The target was the delta subunit of bacterial ATP synthase, which helps link the enzyme's catalytic head to its peripheral stalk. The site was a largely helical surface where nonpolar side chains lay among charged ones, mostly acidic.

Target sequence: MGKEQITNVYAQALFEAAREAGTLDATGADLSAFAEAMKESPELTGAMHNPIIDSRTKKAVVTELTAGADRIFINGLDVLIDKLHADLITDINDRFQDLVRQEKGLMEVEVTTAIELQDETREKIRERIEQATHKKVEMKETVRKDIIGGLVLRFEDVIVDGSLKAQLEQLRVRLTQANLGSEDSFETAS

Starting sequence of the 63-residue minibinder: MSVEDMTDEEKFEEGKRLILKEDLSLKDRVELMKKFRKDPDSEEGKLFNFFISKMVEFYNERR

The predicted pose of the binder on its target:
């Protein structure tokens, strides 16, 4: 397997683990910071790239330097060192950041309802958000019969709560107002 | 105290202490590394350079 293929495999695995943990931003920040440390320190780059230096010594070097960093990042470094791919860390960071940028091209909308959404209503919500934001929407639906208000929409830091008809109208208004400048985008719809 | 008066062990430990403070983010540590690199003739720059240049050797001996 060539260096590019190995880079892609590890970057994808690290990305999926970080996404599953909900730590894409923290993992990416620490991976980027470590890659920067290597660029600023030929000594650290040499330590990571030199195949004669054993994995235990490479781990000892990075363990103290990365103390308190993101858990997914630390585990990823340990695996890379164990698999003798520590020389790929900078390339893996570049690919990881590409994957994060691709992920942010999709907007996740969390929808919590008392009853399951009809397909027609689901598509109306998706279309209105996509039209207003120019982003593709991925909907994550949850049915919770105990909620008050019947429907809760959550995307980014915006929460919209209330009846479905009022929710769709308030969503339209909020997204249109965001394009004209900031106003209370966190105001509840009900 | 002058860096030239310190033992290798003292230089290594002090150079390490300069960047491995508790509660610093990894990004903050990298910013400190850049700071010390910009002033390599200072006592802090000398200590940092000693630490970073010797870390493989010292960790290999101490593990």
């Amino acid at each position: 397997m060539g260096k590019e293929q190995i880079t892609n495999v590890y970057a994808q695995a690290l990305f999926e683990a970080a996404r599953e943990a909900g730590t894409l931003d923290a993992t990416g920040a620490d991976l980027s910071a470590f890659a920067e440390a290597m660029k600023e320190s030929p000594e650290l780059t040499g330590a990571m790239h030199n195949p004669i230096i054993d994995s235990r010594t490479k781990k000892a070097v990075v363990t103290e330097l990365t103390a308190g960093a993101d858990r997914i990042f630390i585990n990823g470094l340990d695996v890379l060192i164990d698999k003798l791919h520590a020389d790929l860390i900078t390339d893996i960071n570049d690919r990881f950041q590409d994957l994060v940028r691709q992920e942010k091209g999709l907007m996740e909308v969390e929808v919590t309802t008392a009853i399951e959404l009809q397909d027609e209503t689901r598509e109306k919500i998706r279309e209105r958000i996509e039209q207003a934001t120019h982003k593709k929407v991925e909907m994550k639906e949850t049915v919770r019969k105990d909620i008050i208000g019947g429907l809760v929409l959550r995307f980014e830091d915006v929460i919209v709560d209330g009846s479905l008809k009022a929710q769709l109208e308030q969503l339209r208004v909020r997204l249109t107002q965001a394009n004209l400048g900031s106003e209370d985008s966190f105001e509840t719809a009900s | 105290m002058s860096v030239e008066d310190m033992t290798d062990e003292e230089k290594f430990e002090e150079g390490k202490r300069l960047i491995l403070k508790e509660d610093l983010s990894l990004k903050d540590r990298v910013e400190l590394m850049k700071k010390f690199r910009k002033d390599p003739d200072s006592e802090e720059g000398k200590l940092f350079n000693f630490f970073i240049s010797k870390m493989v050797e010292f960790y290999n001996e101490r593990r």

All structures and outcomes described here were computed, so they are predictions of binding and not measurements.

The binder met the site mainly through helices 2 and 3. Each design was made from the current lead, initially the starting sequence, and compared with it. Replacements always refer to binder residues, and were carried forward only when a design became the lead.

Arg29Tyr + Arg37Lys was predicted to be severely damaging. In helix 2, Arg29 had hydrogen-bonded to the backbone of target Leu65 and Ala67, while Arg37 had bonded to the backbone of target Glu40 and formed a salt bridge with Glu43. The variant could not be placed reliably on the target. Neither tyrosine nor lysine reproduces arginine's spread of hydrogen-bond donors, which may explain the loss.

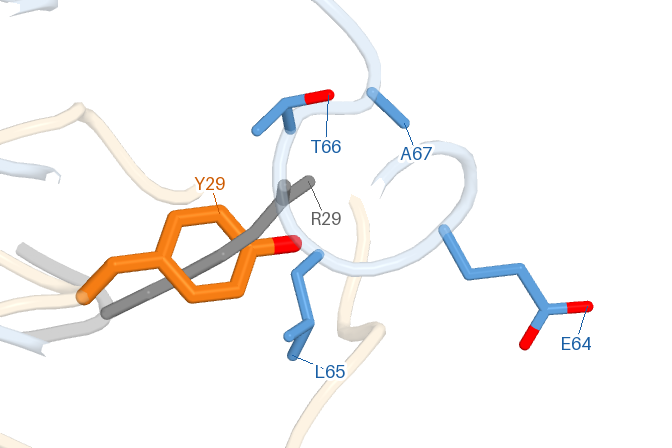
Arg29Tyr is overlaid on the earlier pose, with the old side chain gray, the new one orange and target Glu64, Leu65, Thr66 and Ala67 blue. Throughout, dashed lines are the polar contacts of just the one model drawn; the text goes by what most predictions agree on, which may be fewer bonds.

Met33Gln + Ile52Val + Val56Ala scored far below the current lead. Met33 in helix 2 had rested on target Ala37, and in helix 3 Ile52 had met target Glu43 while Val56 covered target Ala47 and Ile53. No dependable binding arrangement emerged, possibly because a polar amide and shorter side chains together offered too little nonpolar surface.

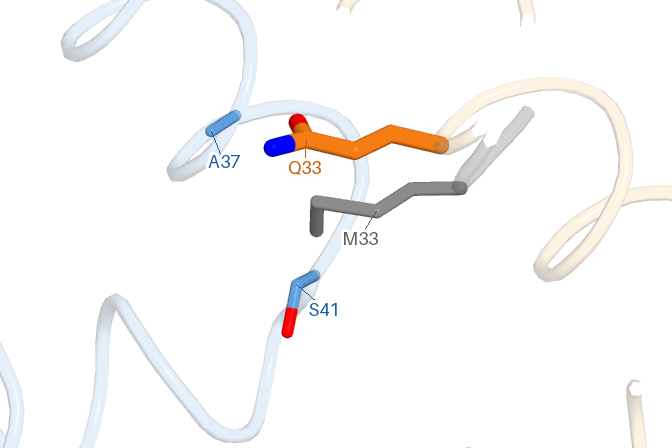
Met33Gln is superimposed on the earlier pose beside target Ala37 and Ser41.

With Met55Ala + Val56Pro, predicted affinity was much lower. Met55 had reached target Leu44 and Val61, but alanine reached only Val61. Proline lay against target Ile53 and Val61, yet it lacks a backbone amide hydrogen and may have distorted helix 3. Binder Lys16 also lost its salt bridge to target Glu64, and binder Asn60 its hydrogen bond to target Thr57.

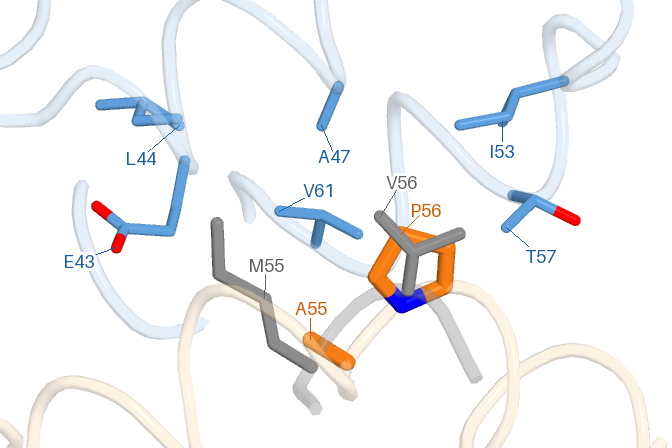
Met55Ala + Val56Pro is shown with target Glu43, Leu44, Ala47, Ile53, Thr57 and Val61.

Ser53Thr + Arg63Gln was predicted to be advantageous and became the current lead. Binder position 53, in helix 3, only grazed target Glu43 with either side chain. The terminal Arg63 had formed a salt bridge with target Asp54 but also pressed against the positively charged target Arg56. Glutamine made only faint contact there. Relief of repulsion may have outweighed the lost salt bridge, although neither replacement was tested alone.

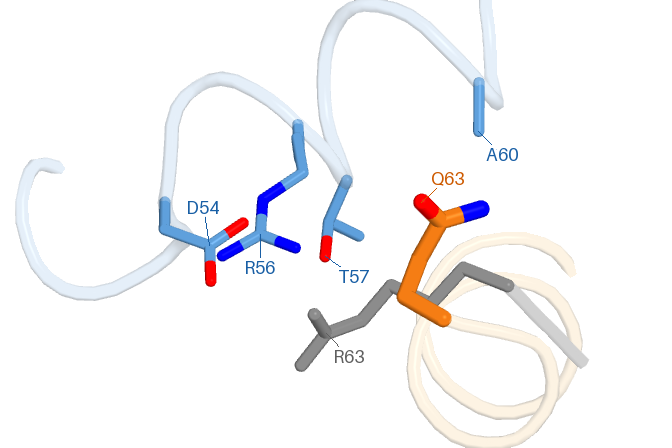
Arg63Gln appears beside target Asp54, Arg56, Thr57 and Ala60.

The modelled interface deteriorated sharply with Leu20Gln + Lys34Leu + Arg37Met. Binder Leu20, in a loop, had leaned on target Glu64, while Lys34 and Arg37 in helix 2 had paired with target Glu36 and Glu43, respectively. The variant's position was uncertain. Removing positive charges opposite this acidic stretch was a plausible cause.

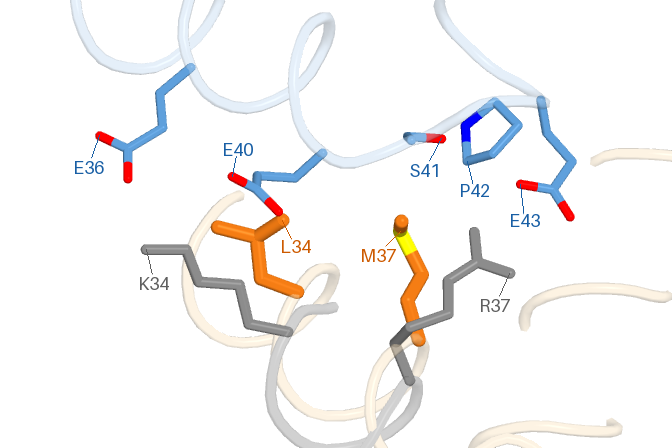
Lys34Leu + Arg37Met is drawn with target Glu36, Glu40 and Glu43.

Met33Gln + Met55Ile + Gln63Asn made the modelled interaction much weaker. In the current lead, Met33 and Gln63 touched the target only lightly, whereas Met55 sat against target Glu43, Leu44 and Val61. Branched, shorter isoleucine might fit that space poorly, but without a trustworthy complex the contacts could not settle the cause.

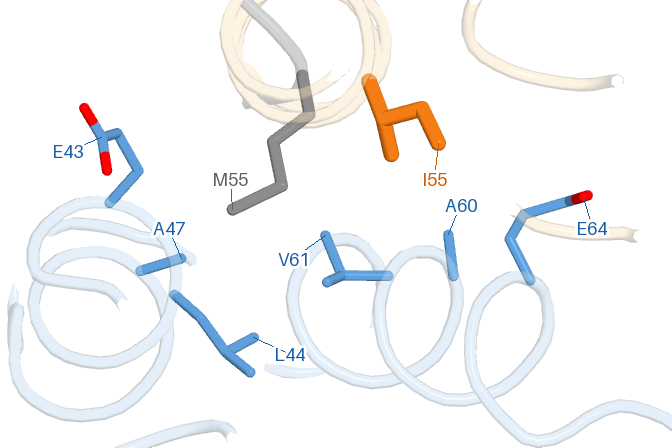
Met55Ile is shown among target Glu43, Leu44, Ala47 and Val61.

Val56Pro + Asn60Ala scored below the current lead. Proline kept valine's contact with target Ile53 but not with Ala47, and alanine could not supply asparagine's hydrogen bond to target Thr57. Binder Met55 also shifted from target Glu43 and Leu44 to Leu65, suggesting that helix 3 sat differently.

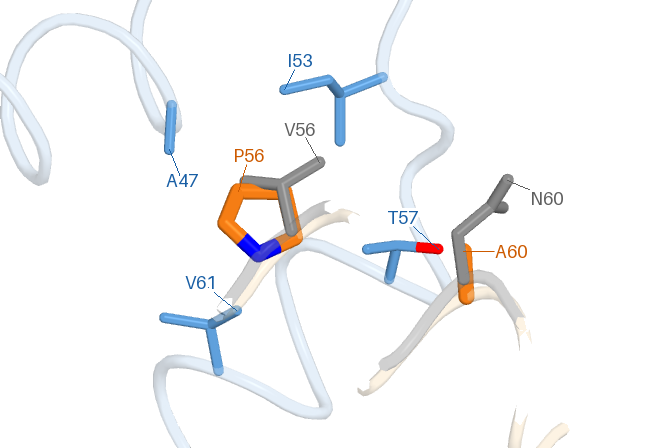
Val56Pro + Asn60Ala appears with target Ala47, Ile53, Thr57 and Val61.

For Val30Ala + Met33Thr, predicted affinity was far lower. Val30 in helix 2 had nestled against target Ala33, Glu36 and Ala37, a surface that alanine scarcely reached. Threonine gained contact with target Glu40, but binder Leu26 lost its packing against target Ala33 and Phe34. Where the target offers small alanines, the binder probably has to supply the bulk.

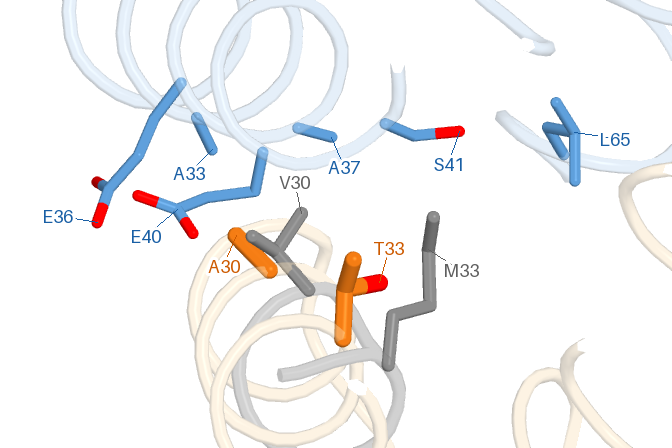
Val30Ala + Met33Thr is drawn beside target Ala33, Glu36, Ala37 and Glu40.

After Met55Tyr + Val56Pro, the modelled interaction got far weaker. These neighbours in helix 3 had covered the nonpolar patch of target Leu44, Ala47, Ile53 and Val61, and the variant found no convincing orientation. A rigid aromatic ring may not have fitted where flexible methionine had, and proline may again have strained the helix.

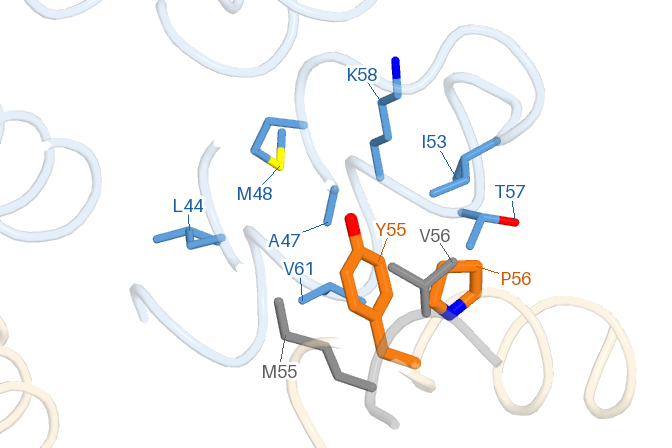
Met55Tyr + Val56Pro is shown near target Leu44, Ala47, Met48, Ile53 and Val61.

Leu26Ala + Arg29Lys + Ile52Ala was predicted to be highly damaging. Leu26 in helix 2 had fitted among target Asp30, Ala33, Phe34 and Phe73. Binder Arg29 had bonded to the backbone of target Glu64, Leu65 and Ala67, and binder Ile52 had rested on target Glu43. No reliable placement was found. The alanines presumably left gaps, and lysine preserves arginine's charge without its bonding geometry.

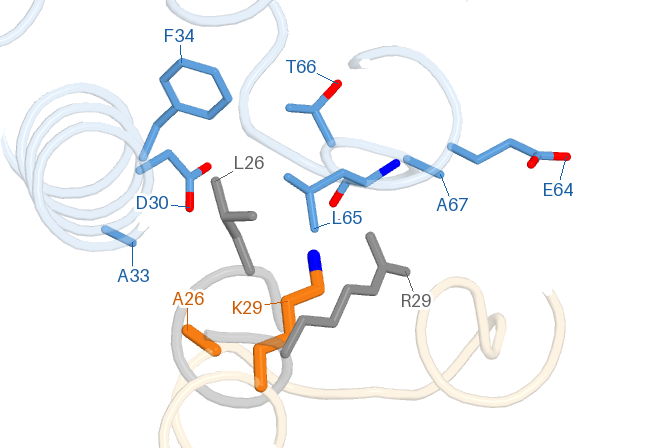
Leu26Ala + Arg29Lys is laid onto the earlier pose beside target Asp30, Ala33, Phe34, Glu64, Leu65 and Ala67.

Leu20Ile + Lys34Pro + Arg37Met scored far below the current lead. The variant's contacts could not be established, so whether isoleucine could stand in for Leu20 against target Glu64 remained unknown. The other replacements removed the charges that had paired with target Glu36 and Glu43 and put a proline inside helix 2, either of which could account for the drop.

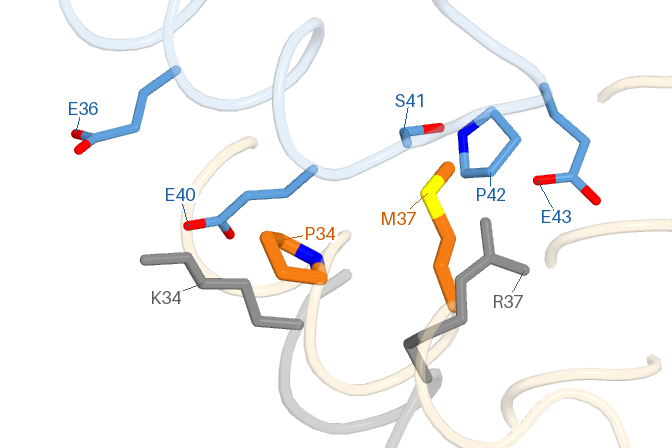
Lys34Pro + Arg37Met appears opposite target Glu36, Glu40 and Glu43.

With Lys27Arg + Arg37Gln + Gln63Arg, predicted affinity was lower. Lys27 in helix 2 had only brushed target Ala33, whereas arginine settled against it and formed a salt bridge with target Glu36. Glutamine at binder position 37 bonded to the backbone of target Glu40 but lost the salt bridge to Glu43. The restored Arg63 paired with target Asp54 and hydrogen-bonded to Thr57, while again crowding target Arg56. That repulsion and the missing charge at position 37 may have outweighed the new bonds.

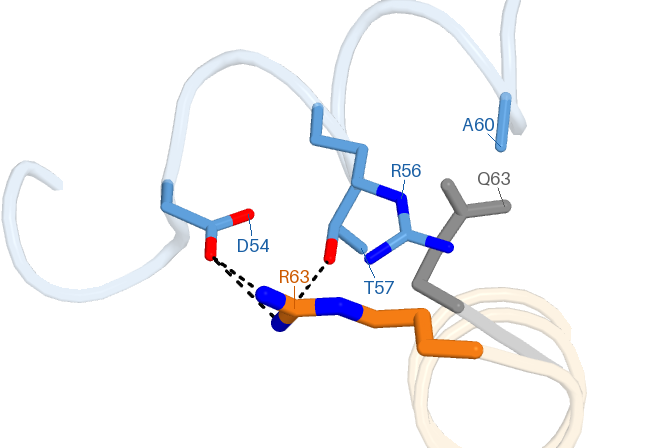
Gln63Arg is drawn with target Asp54, Arg56, Thr57 and Ala60.

Leu26Phe + Ile52Val caused the modelled interface to deteriorate greatly. Phenylalanine kept leucine's partners and added target Leu65, Thr66 and Ala69, while valine still met target Glu43. Elsewhere, binder Lys16 no longer lay against target Glu64, and binder Tyr59 exchanged its hydrogen bond to that residue for simple packing. The larger ring may have nudged the binder out of position, so touching more of the target need not mean a better fit.

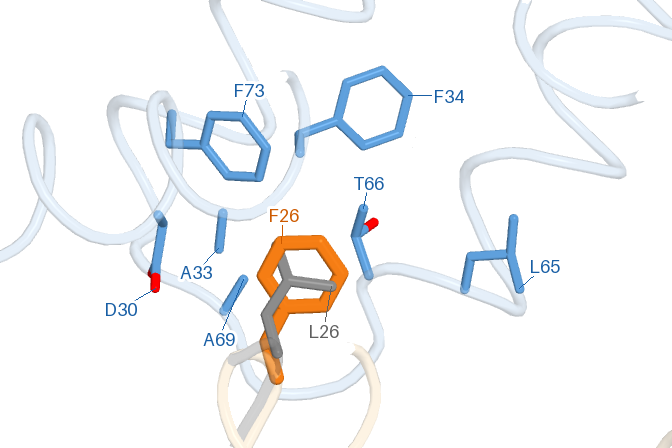
Leu26Phe is shown among target Asp30, Ala33, Phe34, Leu65, Thr66, Ala69 and Phe73.

With Phe51Met + Ile52Met + Gln63Leu, the modelled interaction got stronger, and this design became the current lead. In helix 3, position 51 had no consistent target contact before or after, and Met52 lay on target Glu43 as isoleucine had. The clearest change was that Leu63 settled against target Arg56 and Thr57, which glutamine had only skimmed, although binder Val56 lost touch with target Ala47. Leucine can cover the hydrocarbon parts of those side chains without charge repulsion, a plausible source of the gain, but the methionines may also have contributed.

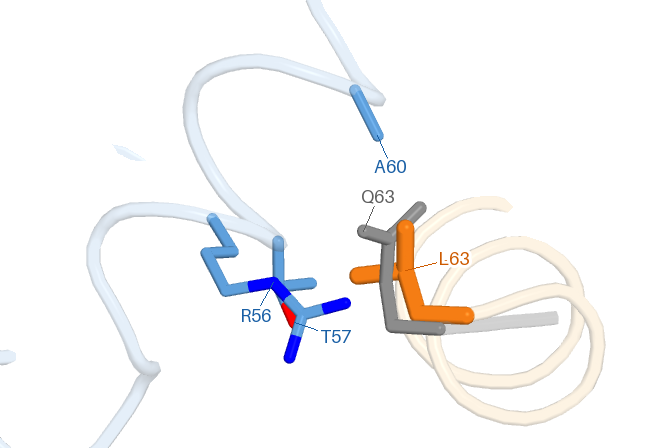
Gln63Leu appears beside target Arg56, Thr57 and Ala60.

Ile19Arg + Leu20Met + Asn60Leu was predicted to be very damaging. Arg19 in helix 1 made fuller contact with target Leu65 than isoleucine had, and binder Met33 gained contact with target Ala37. However, Met20 scarcely reached target Glu64, on which leucine had rested, and Leu60 stayed against target Thr57 without asparagine's hydrogen bond. Those losses may have mattered more than the added packing.

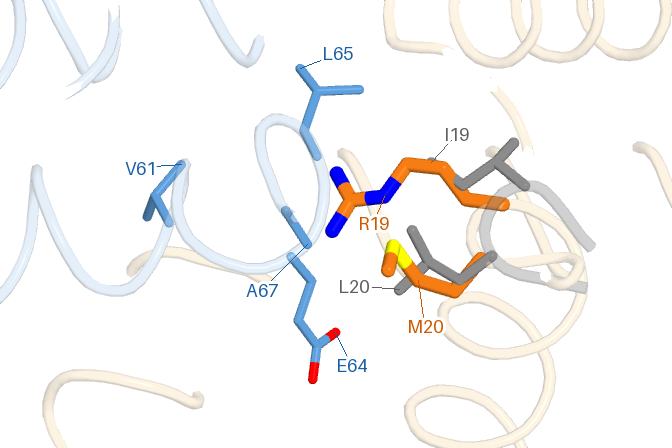
Ile19Arg + Leu20Met is drawn near target Val61, Glu64, Leu65 and Ala67.

Tyr59Leu + Leu63Gln scored below the current lead. In helix 3, Leu59 lay against target Ala60, Val61 and Glu64 but could not keep tyrosine's hydrogen bond to Glu64. Glutamine at binder position 63 again made only light contact with target Arg56 and Thr57, and binder Arg29 lost its bond to the backbone of target Glu64. Poorer hydrogen bonding and a looser terminus could both have played a part.

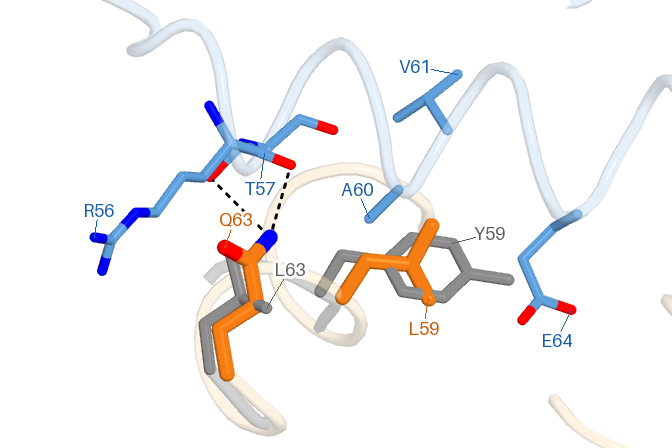
Tyr59Leu + Leu63Gln is shown with target Arg56, Thr57, Ala60, Val61 and Glu64.

The best design overall carried Phe51Met + Ile52Met + Ser53Thr + Arg63Leu relative to the start. Its predicted affinity was higher than that of the starting sequence, and its interface was modelled with confidence.

Final sequence: MSVEDMTDEEKFEEGKRLILKEDLSLKDRVELMKKFRKDPDSEEGKLFNFMMTKMVEFYNERL

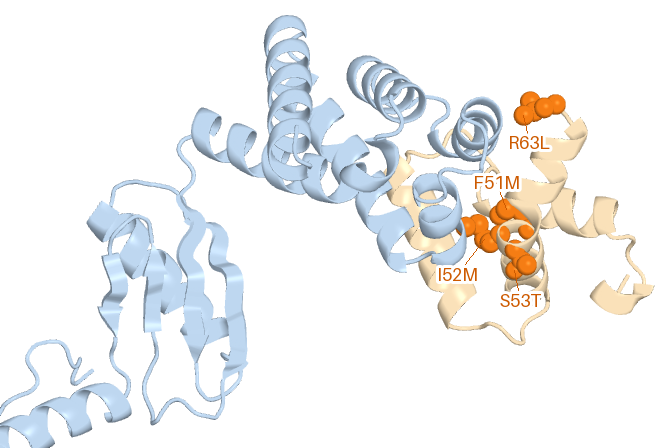
The whole final complex is shown with the target pale blue, the binder pale orange and the side chains that differ from the start as orange spheres.

Because replacements always came in groups, the needs of individual positions are inferences. In binder helix 2, the predictions favored medium-sized nonpolar side chains, with Leu26 against target Phe34 and Phe73 and Val30 over target Ala33 and Ala37. They also favored Arg29 for bonding to the target backbone, and positive charges at binder positions 34 and 37 opposite target Glu36 and Glu43.

In helix 3, they favored flexible Met55 on target Leu44 and Val61, Val56 on target Ile53, and a sizeable nonpolar residue at binder position 52. Hydrogen bonds ran from binder Tyr59 to target Glu64 and from binder Asn60 to target Thr57, while binder Lys16 and Leu20 also held Glu64. At the terminus, an uncharged residue suited the surroundings of target Arg56, with leucine in the best design. The predictions argued against prolines in either helix, shrinking the main nonpolar side chains, aromatic rings at positions 26 and 55, neutralizing the charges facing the acidic stretch, and trading hydrogen bonds for packing alone.